The target was the J-domain region of DnaJ heat shock protein family (Hsp40) member C24, from an amniote. Its site was a largely helical surface on which aromatic and aliphatic side chains lay among acidic and basic ones.

Target sequence: MAARAPRPDPYGALGAGPSAGAAELRRRYRRLVRTYHPDRQSADAPAEAVEECVRKFIEIDQAWKILGHEETKKEYDLLRLGS

The binder was an antibody Fv, which began as: VH: EVQLVESGGGLVQPGGSLRLSCAASGFSIKYFTMNWVRQAPGKGLEWVGEILTENYGYTTHYAESVKGRFTISRDDSKNSLYLQMNSLKTEDTAVYYCARSLAFSDGGRYYNFGMSPWGQGTTVTVSS VL: DIVMTQTPLSLSVTPGQPASISCKSSQSLETYAGFTFLNWVLQKPGQSPQRLIYEVSTRDSGVPDRFSGSGSGTDFTLKISRVEAEDVGVYYCMQGARLPTFGQGTKLEIK

Computed backbone of the complex, before any changes:
């Protein structure tokens, strides 16, 4: 099934500009996954804070689905330019 | 305090059925992959299966040893996880734990960051 | 399935001495995203399992710094720099790069 343009912008979700290369995107993805891993929250963290971490984690993972592979990134970049 | 509490274990004859429950408190299971893991008497840990979140279509995966006989389900509104065990065998005798993980499946790959927390376990004995 | 092989299966340690447990996987645990999904789990006598370490070397909250994990690819190690009485139990490695599988366990005892 062809990927749809995600919400939010996948480059934005990874904290990167649209000209970021594969190595930069991979480093940013790894850092963000480790940052928003819900197990890094303190045992006393409010449920809402844990839930926000998980929502961020899902956004980051969805962005990586698009930008972490050469073919899907190319398709996304073409769609972005055509809109 | 984050907790998982299993219930529904008991003694059952081979070929019988049993339904286990896992109640979560201190967090919402809605955002997490939930797992069942078992431990036969005097043996190590064996992963039984998982159920992913609504975002991933509630996809389930099972160990080959239980596929076709066990069904994992969840009710996010009740913060509960379930294991329906059918066609039970003596080899299914074990303590059954529920455990929380964060997993995702993208690009055909499956990832699991590990399981924490674990419940206290509930004992299932399958014997004639 | 990825087979996880632990050595030794049993370990007897004088308090204050170090301990080391090896875990080898039948396949690389490195993923295309660049993570290594290798975990260490401890089950103390009469208790439920508890995760100690995830992604090779990251300690869970509340785990003392005398526990450390290392390794890459297929070869991983858990070290305890100074074993204490509370460390007794069975240690499992576990991989999450595919459907989860556990090592056989290493029983740590105090001698």
């Amino acid at each position: 099934m062809a990927a749809r343009a995600p919400r939010p912008d996948p480059y934005g979700a990874l904290g990167a500009g649209p000209s970021a290369g594969a190595a930069e995107l991979r480093r940013r993805y790894r850092r963000l996954v480790r940052t928003y891993h819900p197990d890094r929250q303190s045992a006393d963290a409010p449920a809402e804070a844990v839930e926000e971490c998980v929502r961020k984690f899902i956004e980051i993972d969805q962005a990586w689905k698009i930008l972490g592979h050469e073919e899907t990134k190319k398709e996304y970049d073409l769609l972005r330019l055509g809109s | 305090e984050v907790q998982l509490v299993e219930s529904g274990g008991g003694l059952v004859q081979p070929g019988g059925s049993l339904r286990l429950s896992c109640a979560a408190s201190g967090f919402s299971i809605k955002y997490f992959t939930m797992n069942w893991v078992r431990q036969a008497p005097g043996k190590g840990l064996e992963w039984v299966g998982e159920i992913l979140t609504e975002n991933y279509g509630y996809t389930t995966h099972y160990a080959e040893s239980v596929k076709g006989r066990f069904t994992i389900s969840r009710d996010d509104s009740k913060n509960s996880l379930y294991l329906q065990m059918n066609s039970l065998k003596t080899e299914d005798t074990a303590v059954y734990y529920c455990a929380r993980s964060l997993a995702f499946s993208d690009g055909g790959r499956y990832y699991n960051f590990g399981m924490s927390p674990w419940g206290q376990g509930t004992t299932v004995t399958v014997s004639s | 399935d990825i087979v996880m092989t632990q050595t030794p299966l049993s370990l007897s340690v004088t308090p204050g001495q170090p301990a080391s447990i090896s875990c080898k996987s039948s396949q690389s645990l490195e993923t295309y995203a660049g993570f290594t999904f290798l975990n260490w789990v401890l089950q103390k006598p009469g208790q439920s399992p508890q995760r100690l370490i995830y992604e090779v070397s990251t300690r869970d909250s509340g785990v003392p710094d005398r526990f450390s994990g290392s390794g890459s690819g297929t070869d991983f190690t858990l070290k305890i720099s100074r074993v204490e009485a509370e460390d007794v139990g069975v240690y499992y490695c576990m991989q999450g790069a595919r459907l989860p599988t556990f090592g056989q366990g290493t029983k740590l005892e105090i001698k």

Numbering is sequential along each chain. Binder residues are marked heavy or light, and unmarked residues belong to the target. In the starting complex, the heavy chain covered Pro38, Val54 and Phe57, the light chain lay against Tyr29, Arg30, Arg34 and Trp64, and an arginine from each chain paired with Asp39. Each round compared a variant with the parent, the best design up to that point. All structures and binding effects were computed rather than measured, and they may be mistaken.

In the first round, heavy Phe32→Tyr improved predicted binding. The phenylalanine, in CDR-H1, had rested against Pro38 and Val54, whereas the tyrosine touched only Pro38. The substitution preserved the ring and added a hydroxyl, but no new hydrogen bond to the target explained the gain. This variant became the parent.

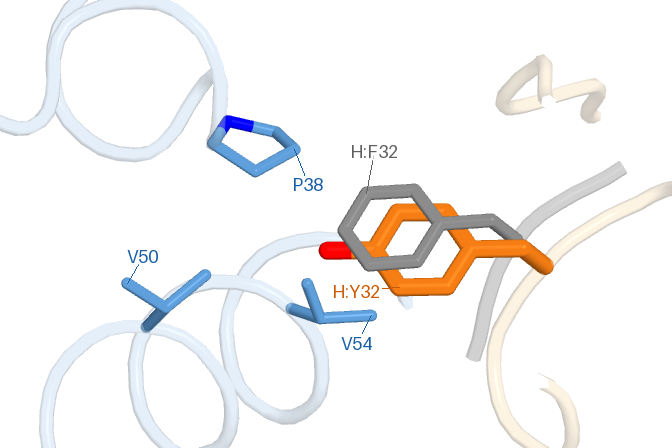
Heavy Phe32→Tyr is shown with Pro38, Val50 and Val54, the old side chain in gray, the new one in orange and the target residues in blue. These views use one predicted model apiece and draw its polar contacts as dashes; the text follows the consensus of the predictions, so the two can differ.

Light Tyr32→Pro, in CDR-L1, left predicted binding essentially unchanged. The tyrosine's contact with Trp64 gave way to a backbone hydrogen bond with Arg26, which may have offset the loss. Elsewhere, light Asp60 came near the similarly charged Asp39. The parent was kept.

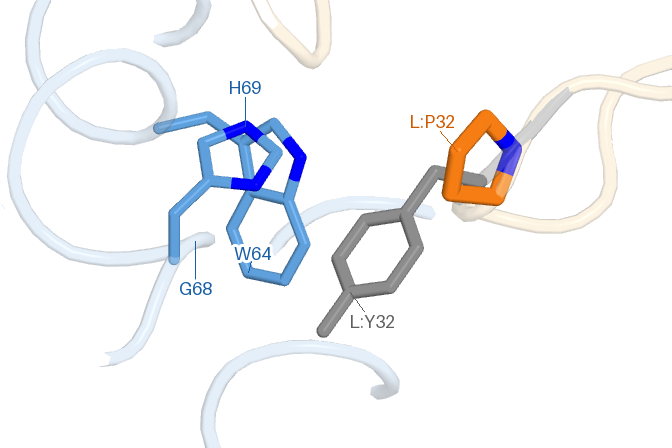
Light Tyr32→Pro is shown with Trp64, Gly68 and His69.

With heavy Leu102→Val, in CDR-H3, predicted binding was reduced. The leucine had lain against Pro38 and Phe57, and the valine reached both as well as His37, so no lost partner accounted for the result. Valine is shorter and branches nearer the backbone, and it may have filled this nonpolar patch less snugly. Leucine stayed.

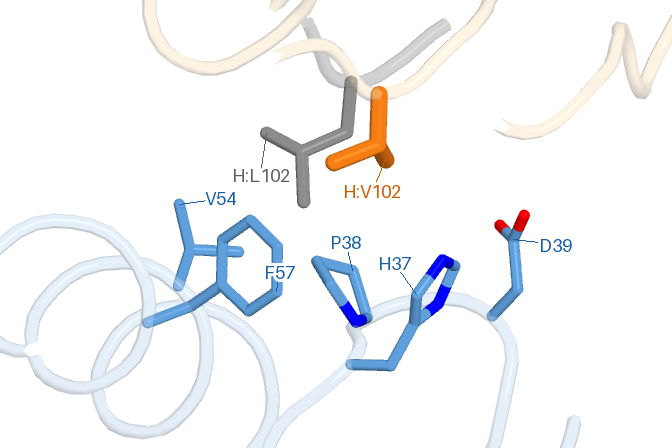
Heavy Leu102→Val appears among His37, Pro38, Asp39, Val54 and Phe57.

Heavy Tyr31→Lys reduced predicted binding and was set aside. In CDR-H1, the tyrosine had covered Glu51 and Val54, while the lysine lay along Val54 and Ile58 and formed no salt bridge with the glutamate. A flexible, charged chain was probably a poor replacement for a broad ring on this helix face.

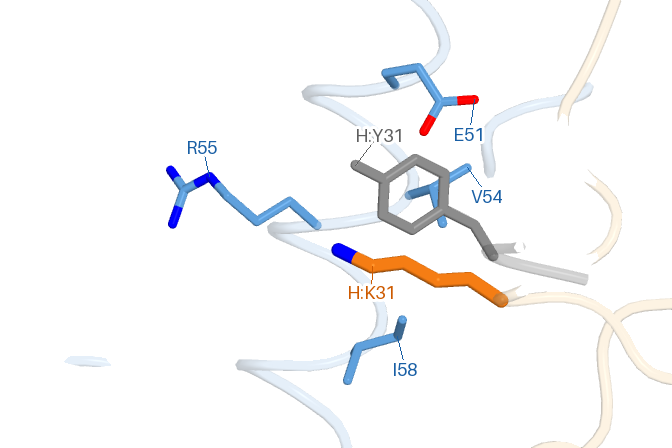
Heavy Tyr31→Lys is drawn beside Glu51, Val54, Arg55 and Ile58.

The next round brought heavy Thr53→Ala, and predicted binding improved greatly. Neither residue at this CDR-H2 position made a lasting contact with the target, but nearby heavy Asn55 now settled against Ile58. The effect was presumably indirect, with the removal of a branched side chain letting the loop sit differently. The alanine was carried forward alongside heavy Tyr32.

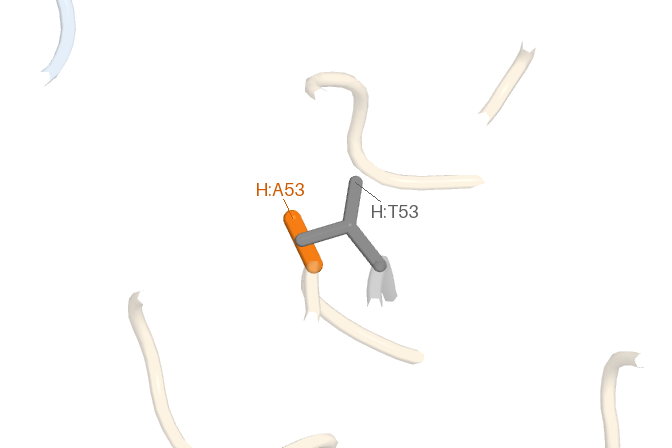
Heavy Thr53→Ala is shown with no target residue close enough to draw.

Light Tyr32→Glu and light Phe35→Lys, made together, sharply reduced predicted binding. In the parent, the tyrosine touched Trp64 and bonded through its backbone to Arg26, while the phenylalanine spread across Tyr29, Arg30, Val33 and Arg34. The variant could not be placed reliably on the target, so its contacts were unknown. Losing both rings and bringing a lysine toward the arginines were plausible costs, though the effects of the two substitutions could not be separated. Both were dropped.

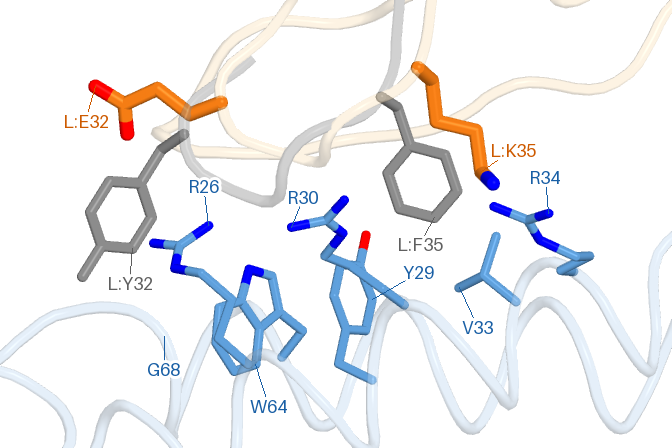
Light Tyr32→Glu and Phe35→Lys are shown with target residues including Arg26, Tyr29, Arg30, Arg34 and Trp64.

After heavy Ser105→Lys, predicted binding was greatly reduced. This CDR-H3 serine had hydrogen-bonded to Asp61 through its hydroxyl, bonded to Tyr29 and Asp61 through its backbone, and touched Lys65. The lysine gave up those interactions and placed its positive charge near Lys65, and heavy Asp106 lost its hydrogen bond to Trp64. Repulsion and added bulk probably disturbed this stretch of the loop, and the serine remained.

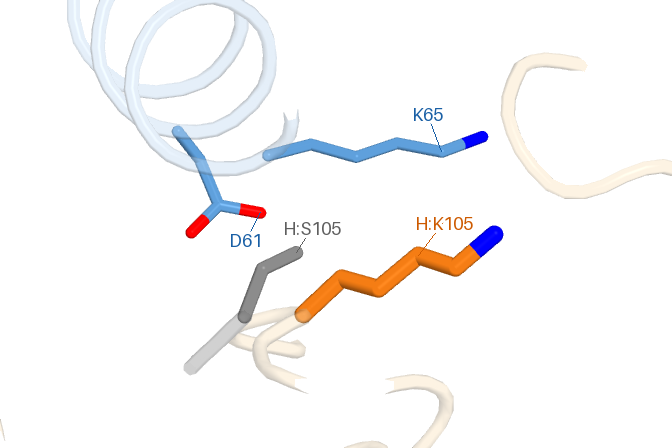
Heavy Ser105→Lys appears beside Asp61 and Lys65.

Light Tyr32→Pro, tried on the current parent, made no appreciable difference to predicted binding. Where the tyrosine had met Trp64 and formed a backbone hydrogen bond with Arg26, the proline only grazed Arg26. Those interactions appeared dispensable with proline present, but the parent stood.

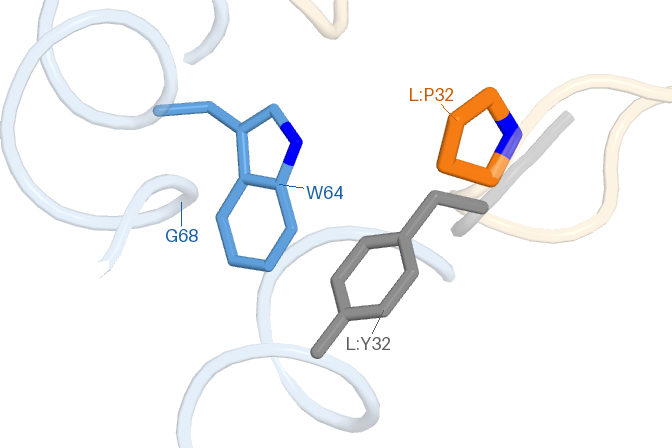
Light Tyr32→Pro is drawn with Trp64 and Gly68.

Pairing heavy Ser105→Gly with light Tyr32→Phe left predicted binding about the same. Of the serine's interactions, glycine retained only the backbone bond to Asp61, and the phenylalanine stayed against Trp64 without the bond to Arg26. Heavy Asp106 gained a hydrogen bond to His69, while light Tyr54 lost touch with Asp39. Gains and losses may have balanced, and neither substitution was adopted.

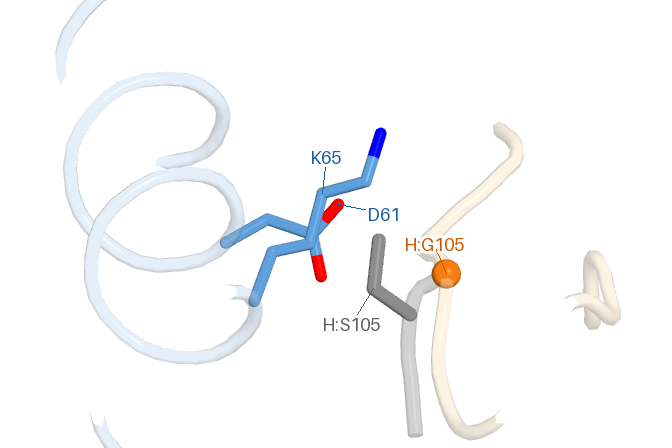
Heavy Ser105→Gly is shown with Asp61 and Lys65.

Heavy Tyr32→Phe combined with heavy Leu102→Arg reduced predicted binding severely. The phenylalanine met Pro38 and Val54, as the tyrosine did in this parent, and the arginine kept Pro38 and Phe57 but lost the leucine's contact with His37. Heavy Tyr31 came away from Glu51 and Arg55, heavy Phe104 exchanged Val33 for Asp61 and Lys65, and heavy Tyr56 reached Lys65. A charge on a nonpolar patch was a likely burden, but the pair also undid an earlier improvement, so arginine alone could not be blamed. The parent was retained.

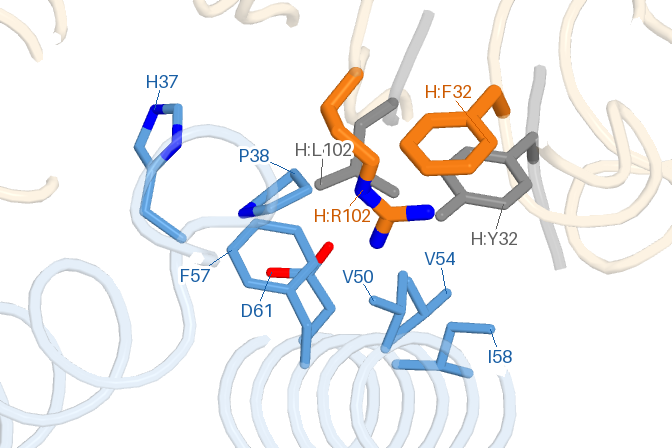
Heavy Tyr32→Phe and Leu102→Arg appear with target residues including His37, Pro38, Val54 and Phe57.

When heavy Ser105→Gly was made alone, predicted binding was effectively unchanged. The backbone bond to Asp61 again survived. Heavy Asp106 switched its hydrogen bond from Trp64 to His69, heavy Phe104 reached His37, and heavy Asn55 left Ile58. Although serine was kept, the contrast with lysine suggested that being small and uncharged mattered more here than having a hydroxyl.

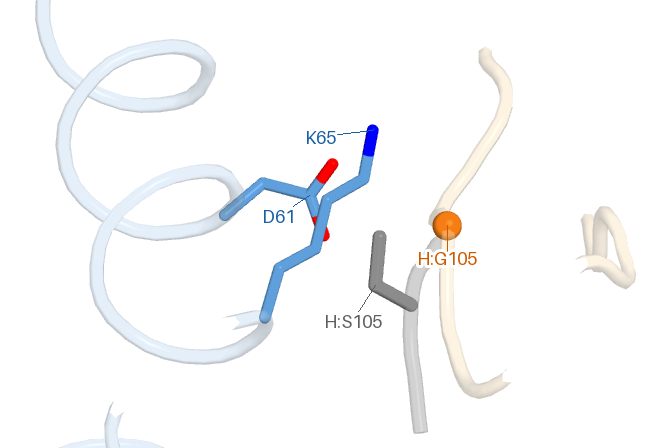
Heavy Ser105→Gly is drawn next to Asp61 and Lys65.

Light Tyr32→Leu reduced predicted binding and went no further. The leucine preserved the backbone bond to Arg26 but lost the contact with Trp64. Proline had given up that same contact without penalty, so the contacts alone did not explain the decline.

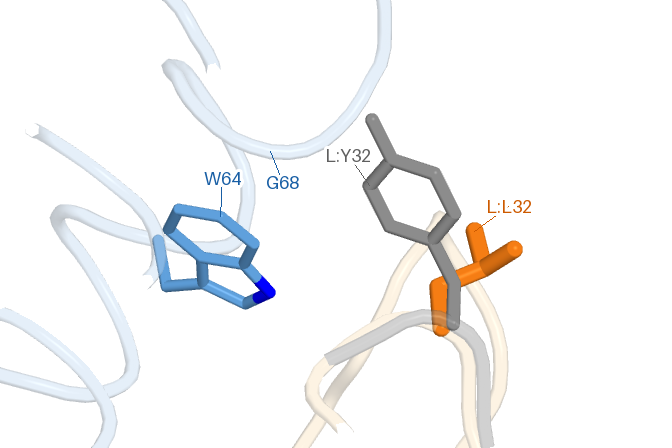
Light Tyr32→Leu appears with Trp64 and Gly68.

With heavy Tyr110→Asp, in CDR-H3, predicted binding held roughly steady. The tyrosine had leaned on Lys65 and hydrogen-bonded to it, and the aspartate formed a salt bridge instead. Pairing charges requires shedding some of their water, a cost that, with the loss of the ring, may have cancelled the attraction. Tyrosine stayed in the parent.

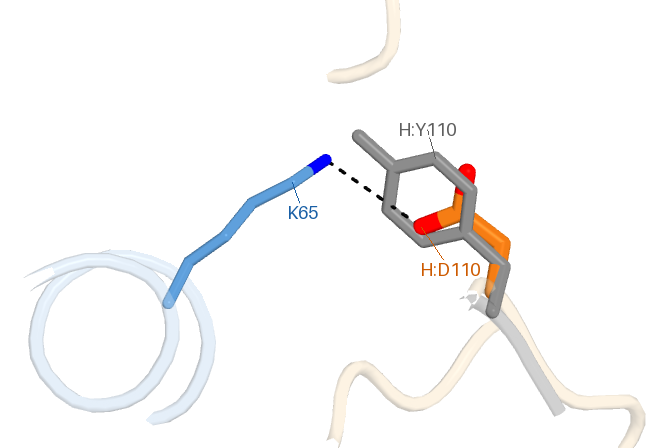
Heavy Tyr110→Asp is shown beside Lys65.

The adjacent substitutions heavy Ala103→Thr and heavy Phe104→Ile improved predicted binding. The threonine, like the alanine, only brushed Phe57 and Asp61. The isoleucine sat against those residues, whereas the parent's phenylalanine had faced Tyr29 and Val33. Heavy Tyr31 also gained a hydrogen bond to Glu51, and heavy Ser105 lost contact with Lys65. The two β-branched residues may have favored a better-fitting CDR-H3 shape, but neither was tested alone. Both entered the new parent.

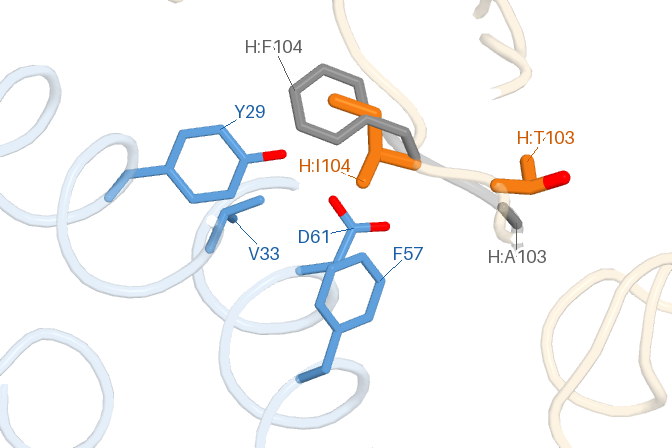
Heavy Ala103→Thr and Phe104→Ile are drawn with Tyr29, Val33, Phe57 and Asp61.

In this background, light Tyr32→Pro once more left predicted binding about unchanged. The tyrosine's packing against Arg26 and Trp64 was replaced by a backbone hydrogen bond to Arg26, and heavy Phe113 lost contact with Phe57. Proline's restricted backbone may have compensated for the missing aromatic ring, but it was not taken up.

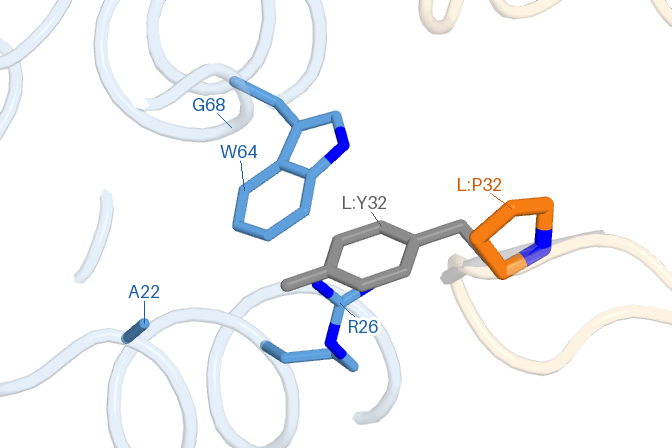
Light Tyr32→Pro is shown with Ala22, Arg26, Trp64 and Gly68.

Heavy Tyr31→Phe together with heavy Leu102→Lys greatly reduced predicted binding. Lacking the hydroxyl, the phenylalanine lost both the hydrogen bond and the packing with Glu51, though it still covered Val54, Arg55 and Ile58. The lysine kept Pro38 and Phe57 but lost His37, as arginine had. This again suggested that charge suited the patch poorly, although either substitution could have contributed. The pair was discarded.

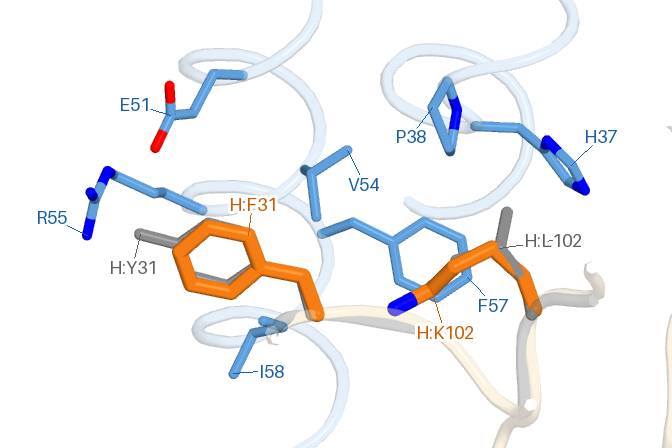
Heavy Tyr31→Phe and Leu102→Lys appear with target residues including His37, Pro38, Glu51, Val54 and Phe57.

Heavy Tyr31→Trp produced no clear change in predicted binding. Like tyrosine, tryptophan offered a ring and a hydrogen-bond donor, and it bonded to Glu51 while lying over Glu51, Val54 and Arg55. It no longer reached Ile58, which heavy Tyr56 now touched. The parent kept its tyrosine.

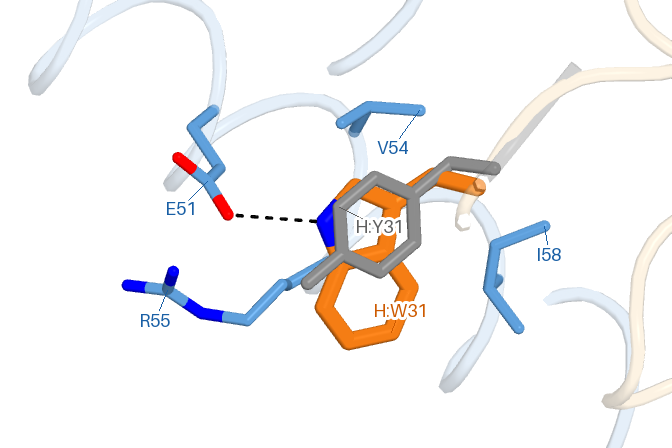
Heavy Tyr31→Trp is drawn beside Glu51, Val54, Arg55 and Ile58.

The best design overall carried the heavy-chain substitutions Phe32→Tyr, Thr53→Ala, Ala103→Thr and Phe104→Ile, with the light chain unaltered. Its predicted binding was greatly improved over the start, and its interface was modelled with confidence.

Its sequence was: VH: EVQLVESGGGLVQPGGSLRLSCAASGFSIKYYTMNWVRQAPGKGLEWVGEILAENYGYTTHYAESVKGRFTISRDDSKNSLYLQMNSLKTEDTAVYYCARSLTISDGGRYYNFGMSPWGQGTTVTVSS VL: DIVMTQTPLSLSVTPGQPASISCKSSQSLETYAGFTFLNWVLQKPGQSPQRLIYEVSTRDSGVPDRFSGSGSGTDFTLKISRVEAEDVGVYYCMQGARLPTFGQGTKLEIK

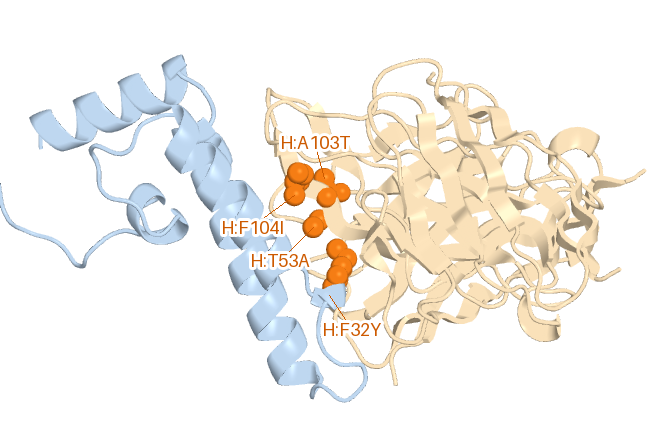
The whole final complex is shown with the target in pale blue, the binder in pale orange and the side chains that differ from the start as orange spheres.

Against this target, the predictions favored leucine at heavy 102, over His37, Pro38 and Phe57, and an aromatic hydrogen-bond donor at heavy 31, beside Glu51. They preferred tyrosine to phenylalanine at heavy 32, alanine to threonine at heavy 53, and threonine with isoleucine as a pair at heavy 103 and 104. Heavy 105 was best kept small and uncharged, with its backbone bonded to Asp61. Light 32 accepted tyrosine, proline and, in a paired substitution, phenylalanine. The modelled interface also rested on the rings of light Phe35 and heavy Phe113, and on salt bridges from heavy Arg100 and light Arg51 to Asp39 and from light Glu55 to Arg34, although none of these was varied alone. The predictions disfavored lysine at heavy 31 or 105, valine at heavy 102 and leucine at light 32. On the weaker evidence of paired substitutions, they also argued against positive charge at heavy 102 and against replacing the rings at light 32 and 35 with charged side chains.